Substitutions in a nanobody designed against ferredoxin

The target was ferredoxin, with this sequence: MAHVVAEPCFDCKYTDCVVVCPVDCFYEGAQMLYIHPDECIDCEACVPECPVEAIFHEDNLPEEWKEFTALNAEMSPQSPNINEKKDALEAESCDKSRKRS

The starting nanobody, numbered sequentially along its chain, was: QVQLVESGGGLVQPGGSLRLSCAASGRDFSYDNLLSMAWFRQAPGQGLEAVATIKIRRNPIYYADSVKGRFTISRDNSKNTLYLQMNSLRAEDTAVYYCAAALYDERRIMYWGQGTLVTVSS

Here is the predicted structure of the unmutated complex.
Amino acid sequence: MAHVVAEPCFDCKYTDCVVVCPVDCFYEGAQMLYIHPDECIDCEACVPECPVEAIFHEDNLPEEWKEFTALNAEMSPQSPNINEKKDALEAESCDKSRKRS
Amino acid sequence: QVQLVESGGGLVQPGGSLRLSCAASGRDFSYDNLLSMAWFRQAPGQGLEAVATIKIRRNPIYYADSVKGRFTISRDNSKNTLYLQMNSLRAEDTAVYYCAAALYDERRIMYWGQGTLVTVSS
Repeated sequence: MAHVVAEPCFDCKYTDCVVVCPVDCFYEGAQMLYIHPDECIDCEACVPECPVEAIFHEDNLPEEWKEFTALNAEMSPQSPNINEKKDALEAESCDKSRKRS
Repeated sequence: QVQLVESGGGLVQPGGSLRLSCAASGRDFSYDNLLSMAWFRQAPGQGLEAVATIKIRRNPIYYADSVKGRFTISRDNSKNTLYLQMNSLRAEDTAVYYCAAALYDERRIMYWGQGTLVTVSS
């Protein structure tokens, strides 16, 4: 089982989560981050670090976002590893209203 | 390989303090190859919860919200030892506490200790 980056990350790419991952299992796509399911150890350290609450345990992923499990698995091997915080993308589709205060 | 041995667990009253230690050893355990160390815990009937992590280079530290302000993770480089200072302990902190380490060479593998029991009870 693994954690999954879901739709709230899309076009936002707040990278707060990558710095705390003890196994550096985050991978950077053009519009969102992905978690490599074979590298993830389900420690949950990244979940509270996402400002838009985009990261879920696979079993708790909302039904509307179930397709992100496969997307994370497919895209993470094709994407570069990211382990340091970067400026957020905050592109046009980013729903900034989801940011936690 | 890497061997992790926890110590410092025990029985403590609510509001008390404990300091956990994790001694790391092994031929592959070195400052140059160490990516991160962490404390996890598992309360009876619950899953594993990450309590605190420290990445060795650049030093980001993470704490679970439930322990922020009460627990402090630290390392002693000269002794290859990870610590968890636990203050203002509560009954819900009762758990087996595990030390864990990840190496740069084996990011997909995390090494684990056998755990030390912490019981917070009157």

All structures and binding outcomes here were computed, and would take experiments to confirm.

The first variant, L103D in CDR3, came out ahead of the starting design in the prediction and became the current lead. Neither leucine nor aspartate made steady contact with the target. Elsewhere, binder R108 lost its packing and salt bridge with target E39, and binder M110 lost touch with target I41, so the contacts did not explain the gain.

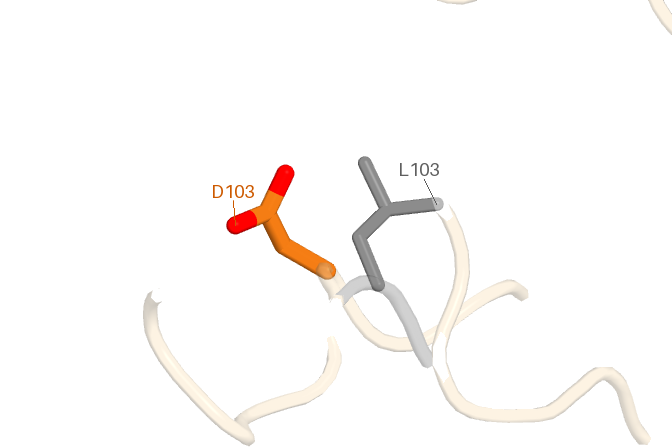
L103D, with the old side chain gray and the new one orange; target residues, blue in close-ups, are too distant to appear here. Dashes in these pictures mark polar contacts in a single prediction; the discussion ignores those that don't recur across predictions.

R107K, also in CDR3, fell behind the current lead in the prediction. The arginine had formed a salt bridge with target E39 and hydrogen bonds to target Y27 and the D24 backbone. Lysine kept E39 and Y27 but lost the backbone bond, suggesting that the broad, hydrogen-bonding head of arginine mattered as well as its charge.

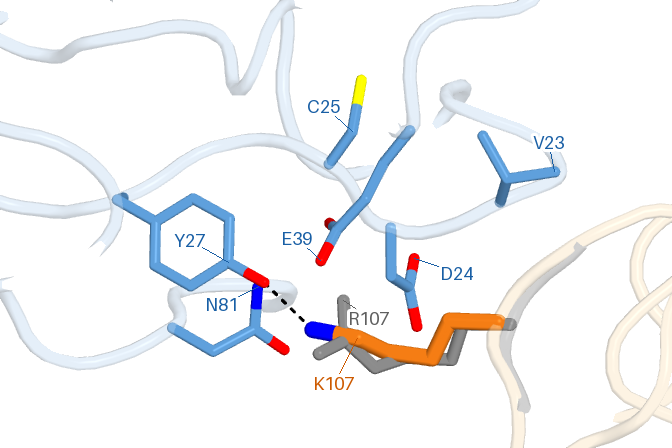
R107K beside target D24, Y27 and E39.

The prediction put T53V, in CDR2, behind. Threonine had rested against target P22, and with valine the complex could not be placed reliably. The two side chains are nearly the same size, so the hydroxyl may have mattered, although it made no hydrogen bond to the target.

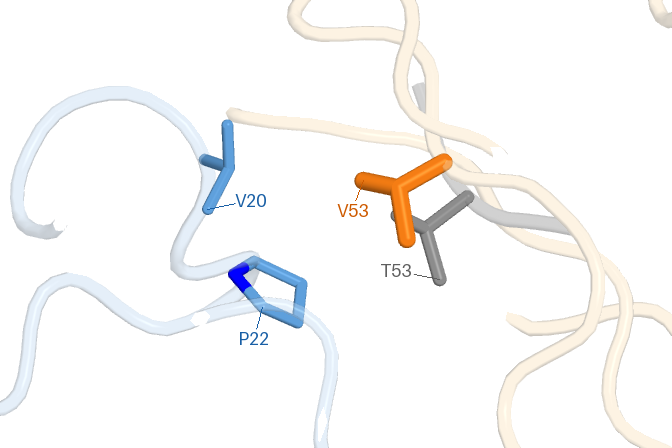
T53V with target V20 and P22.

K55F, in CDR2, came out far behind in the prediction. On the target, the lysine had hydrogen-bonded to the backbone of V19 and C21, lain against C21 and P22, and formed a salt bridge with D24. Phenylalanine gave no dependable binding geometry. Its ring could supply none of those polar interactions and may also have been too bulky.

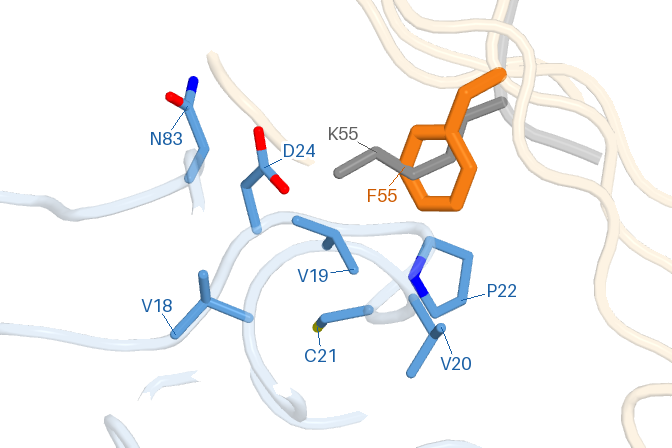
K55F among target V19, C21, P22 and D24.

At the same position, K55V finished about level in the prediction and was not kept. Valine touched only target V20, but binder R58 now met target V19 and hydrogen-bonded to the V19 and C21 backbone. The lysine was therefore replaceable, perhaps because a small residue, unlike phenylalanine, left room for a neighboring donor to take over.

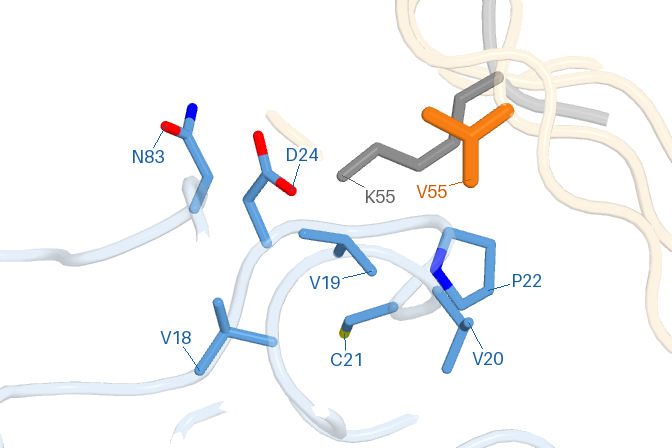
K55V among target V19, V20, C21 and D24.

With A102S in CDR3, the design dropped behind in the prediction. Alanine had only grazed target P22 and V23, and the serine variant's placement was uncertain. A hydroxyl may have been unwelcome beside those nonpolar side chains, though such faint contact offered little to go on.

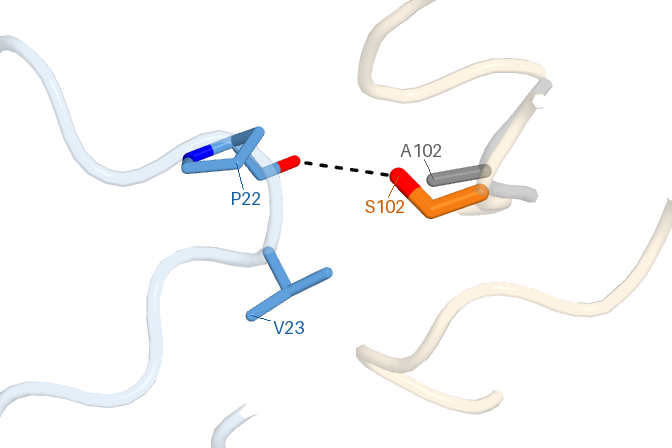
A102S near target P22 and V23.

L35I, in CDR1, came out behind in the prediction. Leucine had lain across target P22, V23 and D24, whereas isoleucine yielded no trustworthy model of the complex. Since both are hydrophobic and equal in size, moving the branch nearer the backbone probably spoiled the fit.

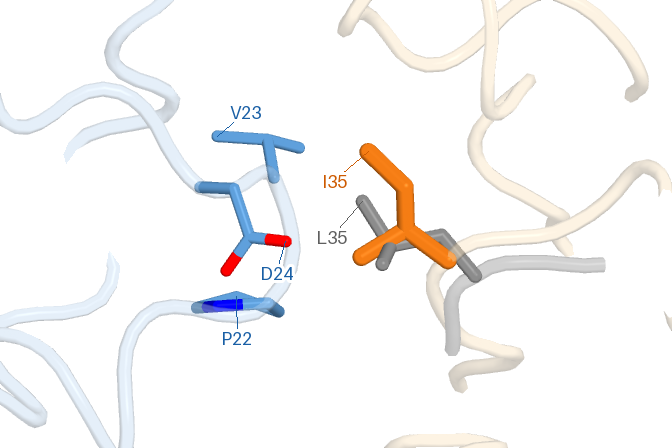
L35I against target P22, V23 and D24.

Next door in CDR1, S36G landed far behind in the prediction. Serine had both touched target P22 and hydrogen-bonded to its backbone, and with glycine the binding mode was unresolved. Removing the side chain probably cost a close polar contact and may also have loosened the loop.

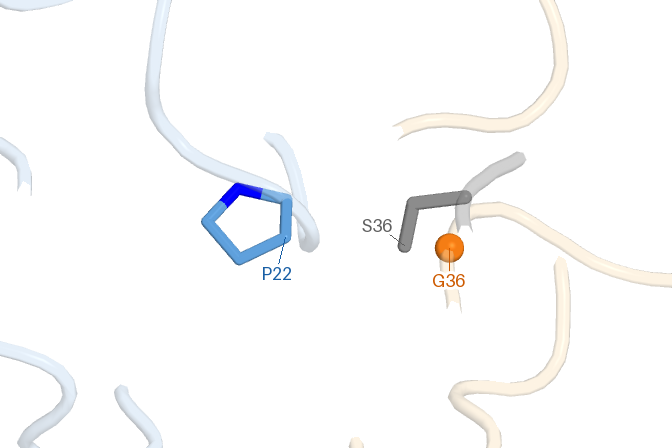
S36G beside target P22.

N59G, in CDR2, left the prediction essentially unchanged and was not carried forward. Neither residue engaged the target steadily. The adjacent binder residue, P60, gained contact with target V20, but with no clear benefit.

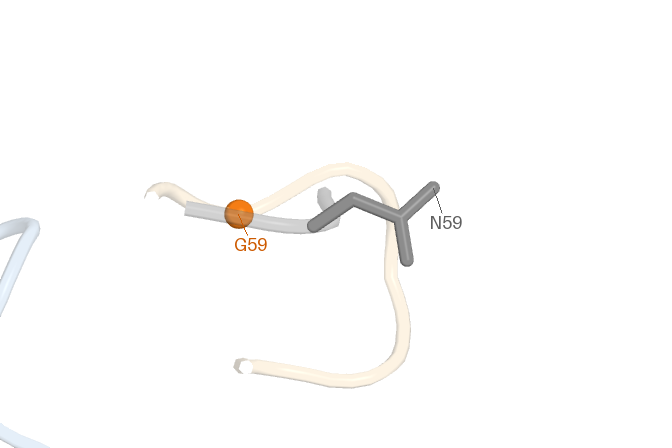
N59G, with no target residue near enough to draw.

I109F, in CDR3, came out ahead in the prediction and joined L103D in the current lead. Isoleucine had reached only target I41, while phenylalanine spanned P22, V23 and I41. The larger ring plausibly helped by covering more of this nonpolar patch. There were adjustments elsewhere too: binder Y62 gained contact with target C43 as binder A50 lost it, and binder D65 came close to target E44, a potentially repulsive pairing of negative charges.

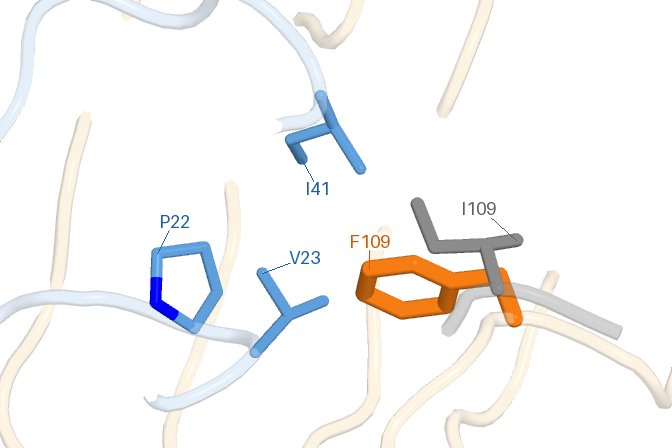
I109F with target P22, V23 and I41.

The prediction placed R107G far behind the current lead. Glycine removed the CDR3 side chain that had linked target D24, Y27 and E39, and no convincing arrangement of the complex emerged. The setback was larger than with lysine, consistent with losing the whole polar network instead of part of it.

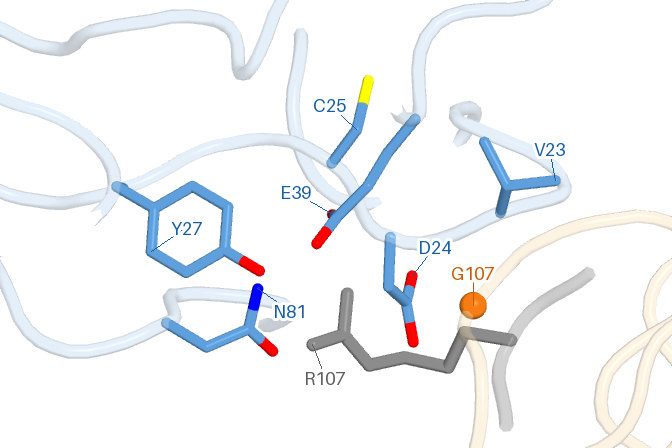
R107G beside target D24, Y27 and E39.

Back in CDR1, L35N came out far behind in the prediction. A polar amide replaced the leucine that had covered target P22, V23 and D24, and the nanobody could no longer be positioned with confidence. Together with the milder loss from isoleucine, this suggested that the site needed both hydrophobicity and a particular shape.

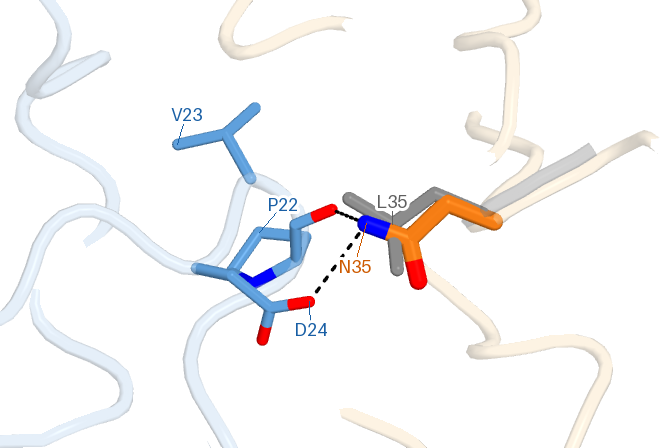
L35N against target P22, V23 and D24.

F109V put the design far behind in the prediction. The CDR3 ring had bridged target P22, V23 and I41, and valine left the docking uncertain. Valine is smaller even than the original isoleucine, which supported the idea that this position depended on reach across the nonpolar patch.

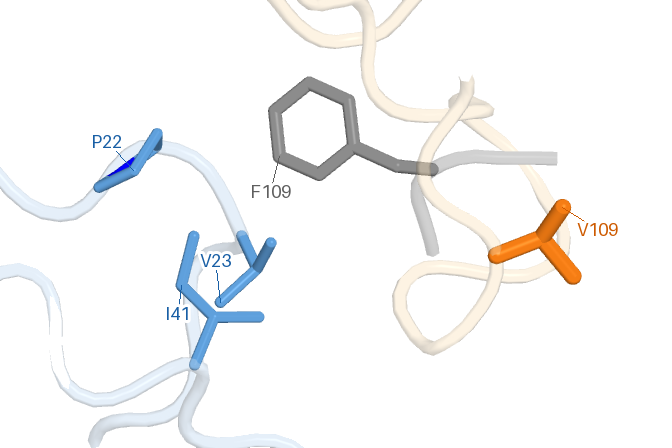
F109V with target P22, V23 and I41.

P60I, in CDR2, moved ahead in the prediction and was added to the current lead, making it L103D+I109F+P60I. Proline had touched target V20, whereas isoleucine lay against both V19 and V20. Binder K55 gave up a contact with V20, and framework residue F40 gained one with target I41. Better coverage of the exposed valines was a likely reason for the gain, though releasing proline's backbone constraint could have contributed.

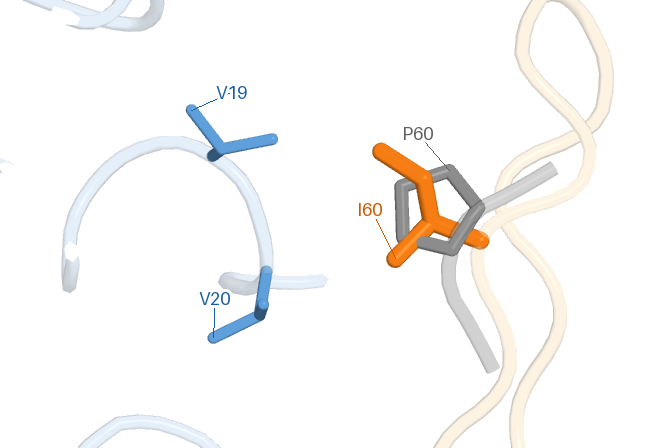
P60I beside target V19 and V20.

S36Y came out far behind in the prediction. Where serine had met target P22, tyrosine instead touched V23 and hydrogen-bonded to its backbone, and the nanobody shifted on the target. Binder Y62 and R108 picked up target P22 and D38, respectively, but binder L35 lost target V23 and D24, and binder K55 lost its bond to the target V19 backbone. With glycine also unfavorable, this CDR1 site seemed to need a side chain that was both small and polar.

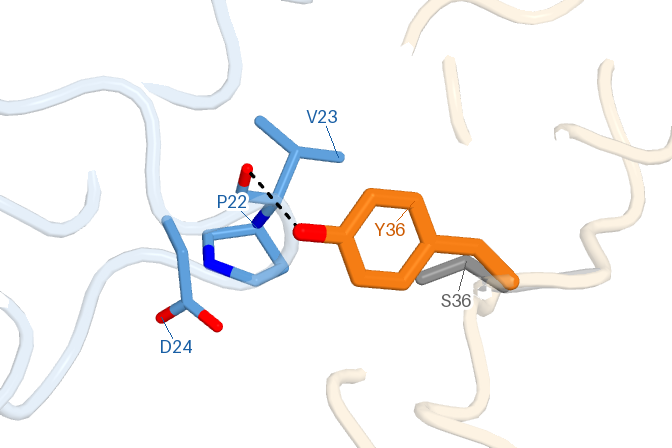
S36Y with target P22, V23 and D24, the old binder superimposed on the new pose.

R58T, in CDR2, was roughly even with the current lead in the prediction and was not adopted. Arginine had only brushed target V19, and threonine made no steady contact. With binder K55 in place to bond to the target backbone, R58 appeared to contribute little.

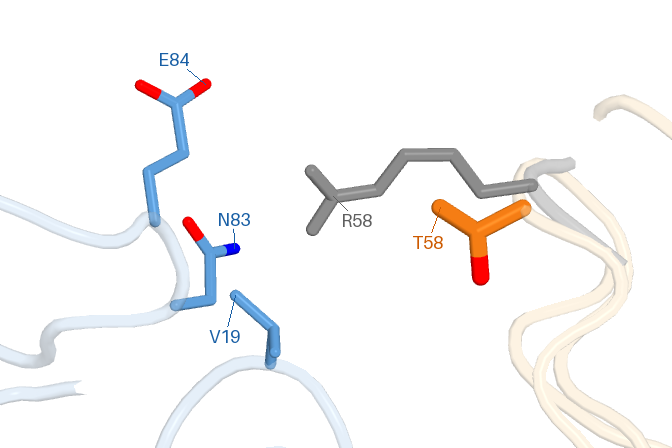
R58T near target V19, N83 and E84.

With R107Y, the design came out behind in the prediction. In the current lead, arginine hydrogen-bonded to target Y27 and the V23 and D24 backbone, and paired with E39. Tyrosine leaned against target D24, E39 and N81 without those polar bonds. Binder K55 also regained target V20, while binder F40 lost target I41. The ring's packing may explain why it cost less than glycine, but it apparently could not replace arginine's chemistry at this acidic site.

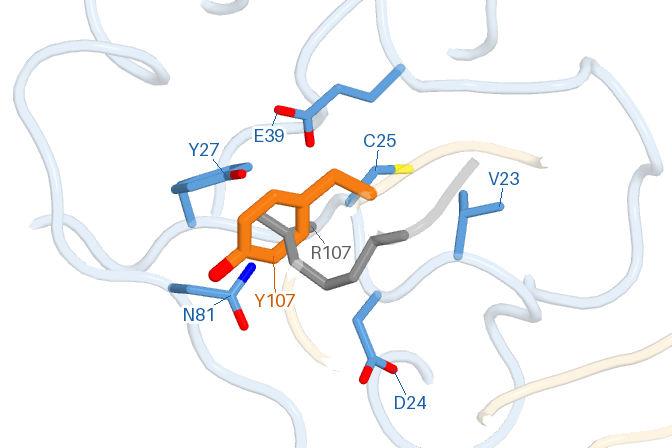
R107Y among target D24, Y27, E39 and N81.

Y62F, in CDR2, made no appreciable difference to the prediction, so tyrosine stayed. Phenylalanine preserved the contacts with target C43, E44 and A45 and lost only the hydrogen bond to the C43 backbone. The hydroxyl therefore seemed dispensable as long as the ring remained.

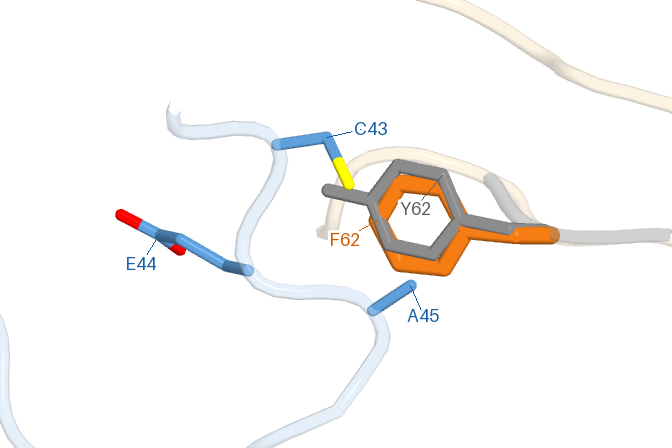
Y62F against target C43, E44 and A45.

I60K fell behind in the prediction. Lysine still lay against target V19 and V20. Elsewhere, binder K55 gained contact with V20, binder R58 formed a salt bridge with target E84, and binder D65 was no longer close to target E44. These changes looked favorable, so the contacts alone did not explain the result. One possibility was the cost of holding a charged side chain against the nonpolar valines.

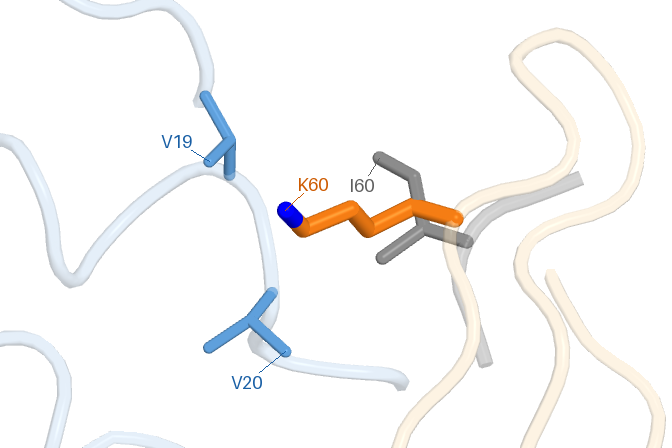
I60K beside target V19 and V20.

The best design overall was P60I+L103D+I109F, which came out far ahead of the starting nanobody in the prediction, with an interface modelled at moderate confidence. Its sequence was: QVQLVESGGGLVQPGGSLRLSCAASGRDFSYDNLLSMAWFRQAPGQGLEAVATIKIRRNIIYYADSVKGRFTISRDNSKNTLYLQMNSLRAEDTAVYYCAAADYDERRFMYWGQGTLVTVSS

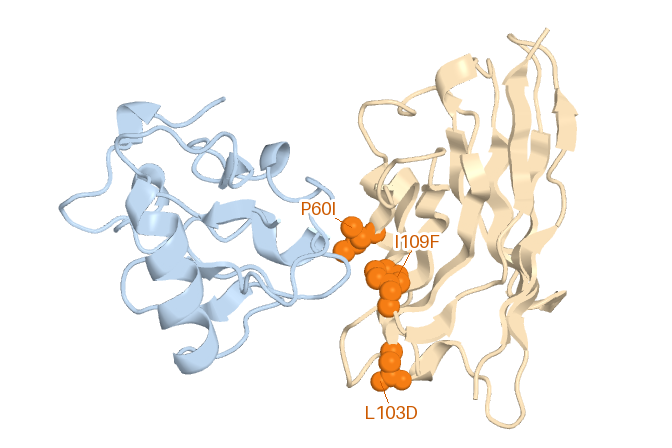
The final complex, with ferredoxin pale blue, the nanobody pale orange and the side chains of P60I+L103D+I109F as orange spheres.

On this target, the predictions favored well-fitted hydrophobic side chains over the exposed valines, proline and isoleucine. On the binder, that meant leucine at 35 against target P22, V23 and D24, isoleucine at 60 against target V19 and V20, and phenylalanine at 109 reaching target V23 and I41. Binder F40 also met I41, and either tyrosine or phenylalanine at 62 served to cover target C43 through A45.

Around this packing, they favored hydrogen-bond donors for the target's backbone and positive charge for its acidic residues. Arginine at binder position 107, engaging target V23, D24, Y27 and E39, outperformed every replacement tried. Serine at 36 and threonine at 53 were preferred beside target P22. Lysine at 55 suited target D24 and the V19 and C21 backbone, though valine was tolerated when binder R58 supplied the backbone bonds. Aspartate at 103 was favored for no reason visible at the interface, and the substitutions tried at 58 and 59 mattered little.

The predictions most strongly disfavored aromatic bulk at binder positions 36 and 55, glycine at 36 or 107, a polar amide at 35 and a small side chain at 109. Lysine at 60 and serine at 102 were also unfavorable, as were even the conservative substitutions L35I, T53V and R107K.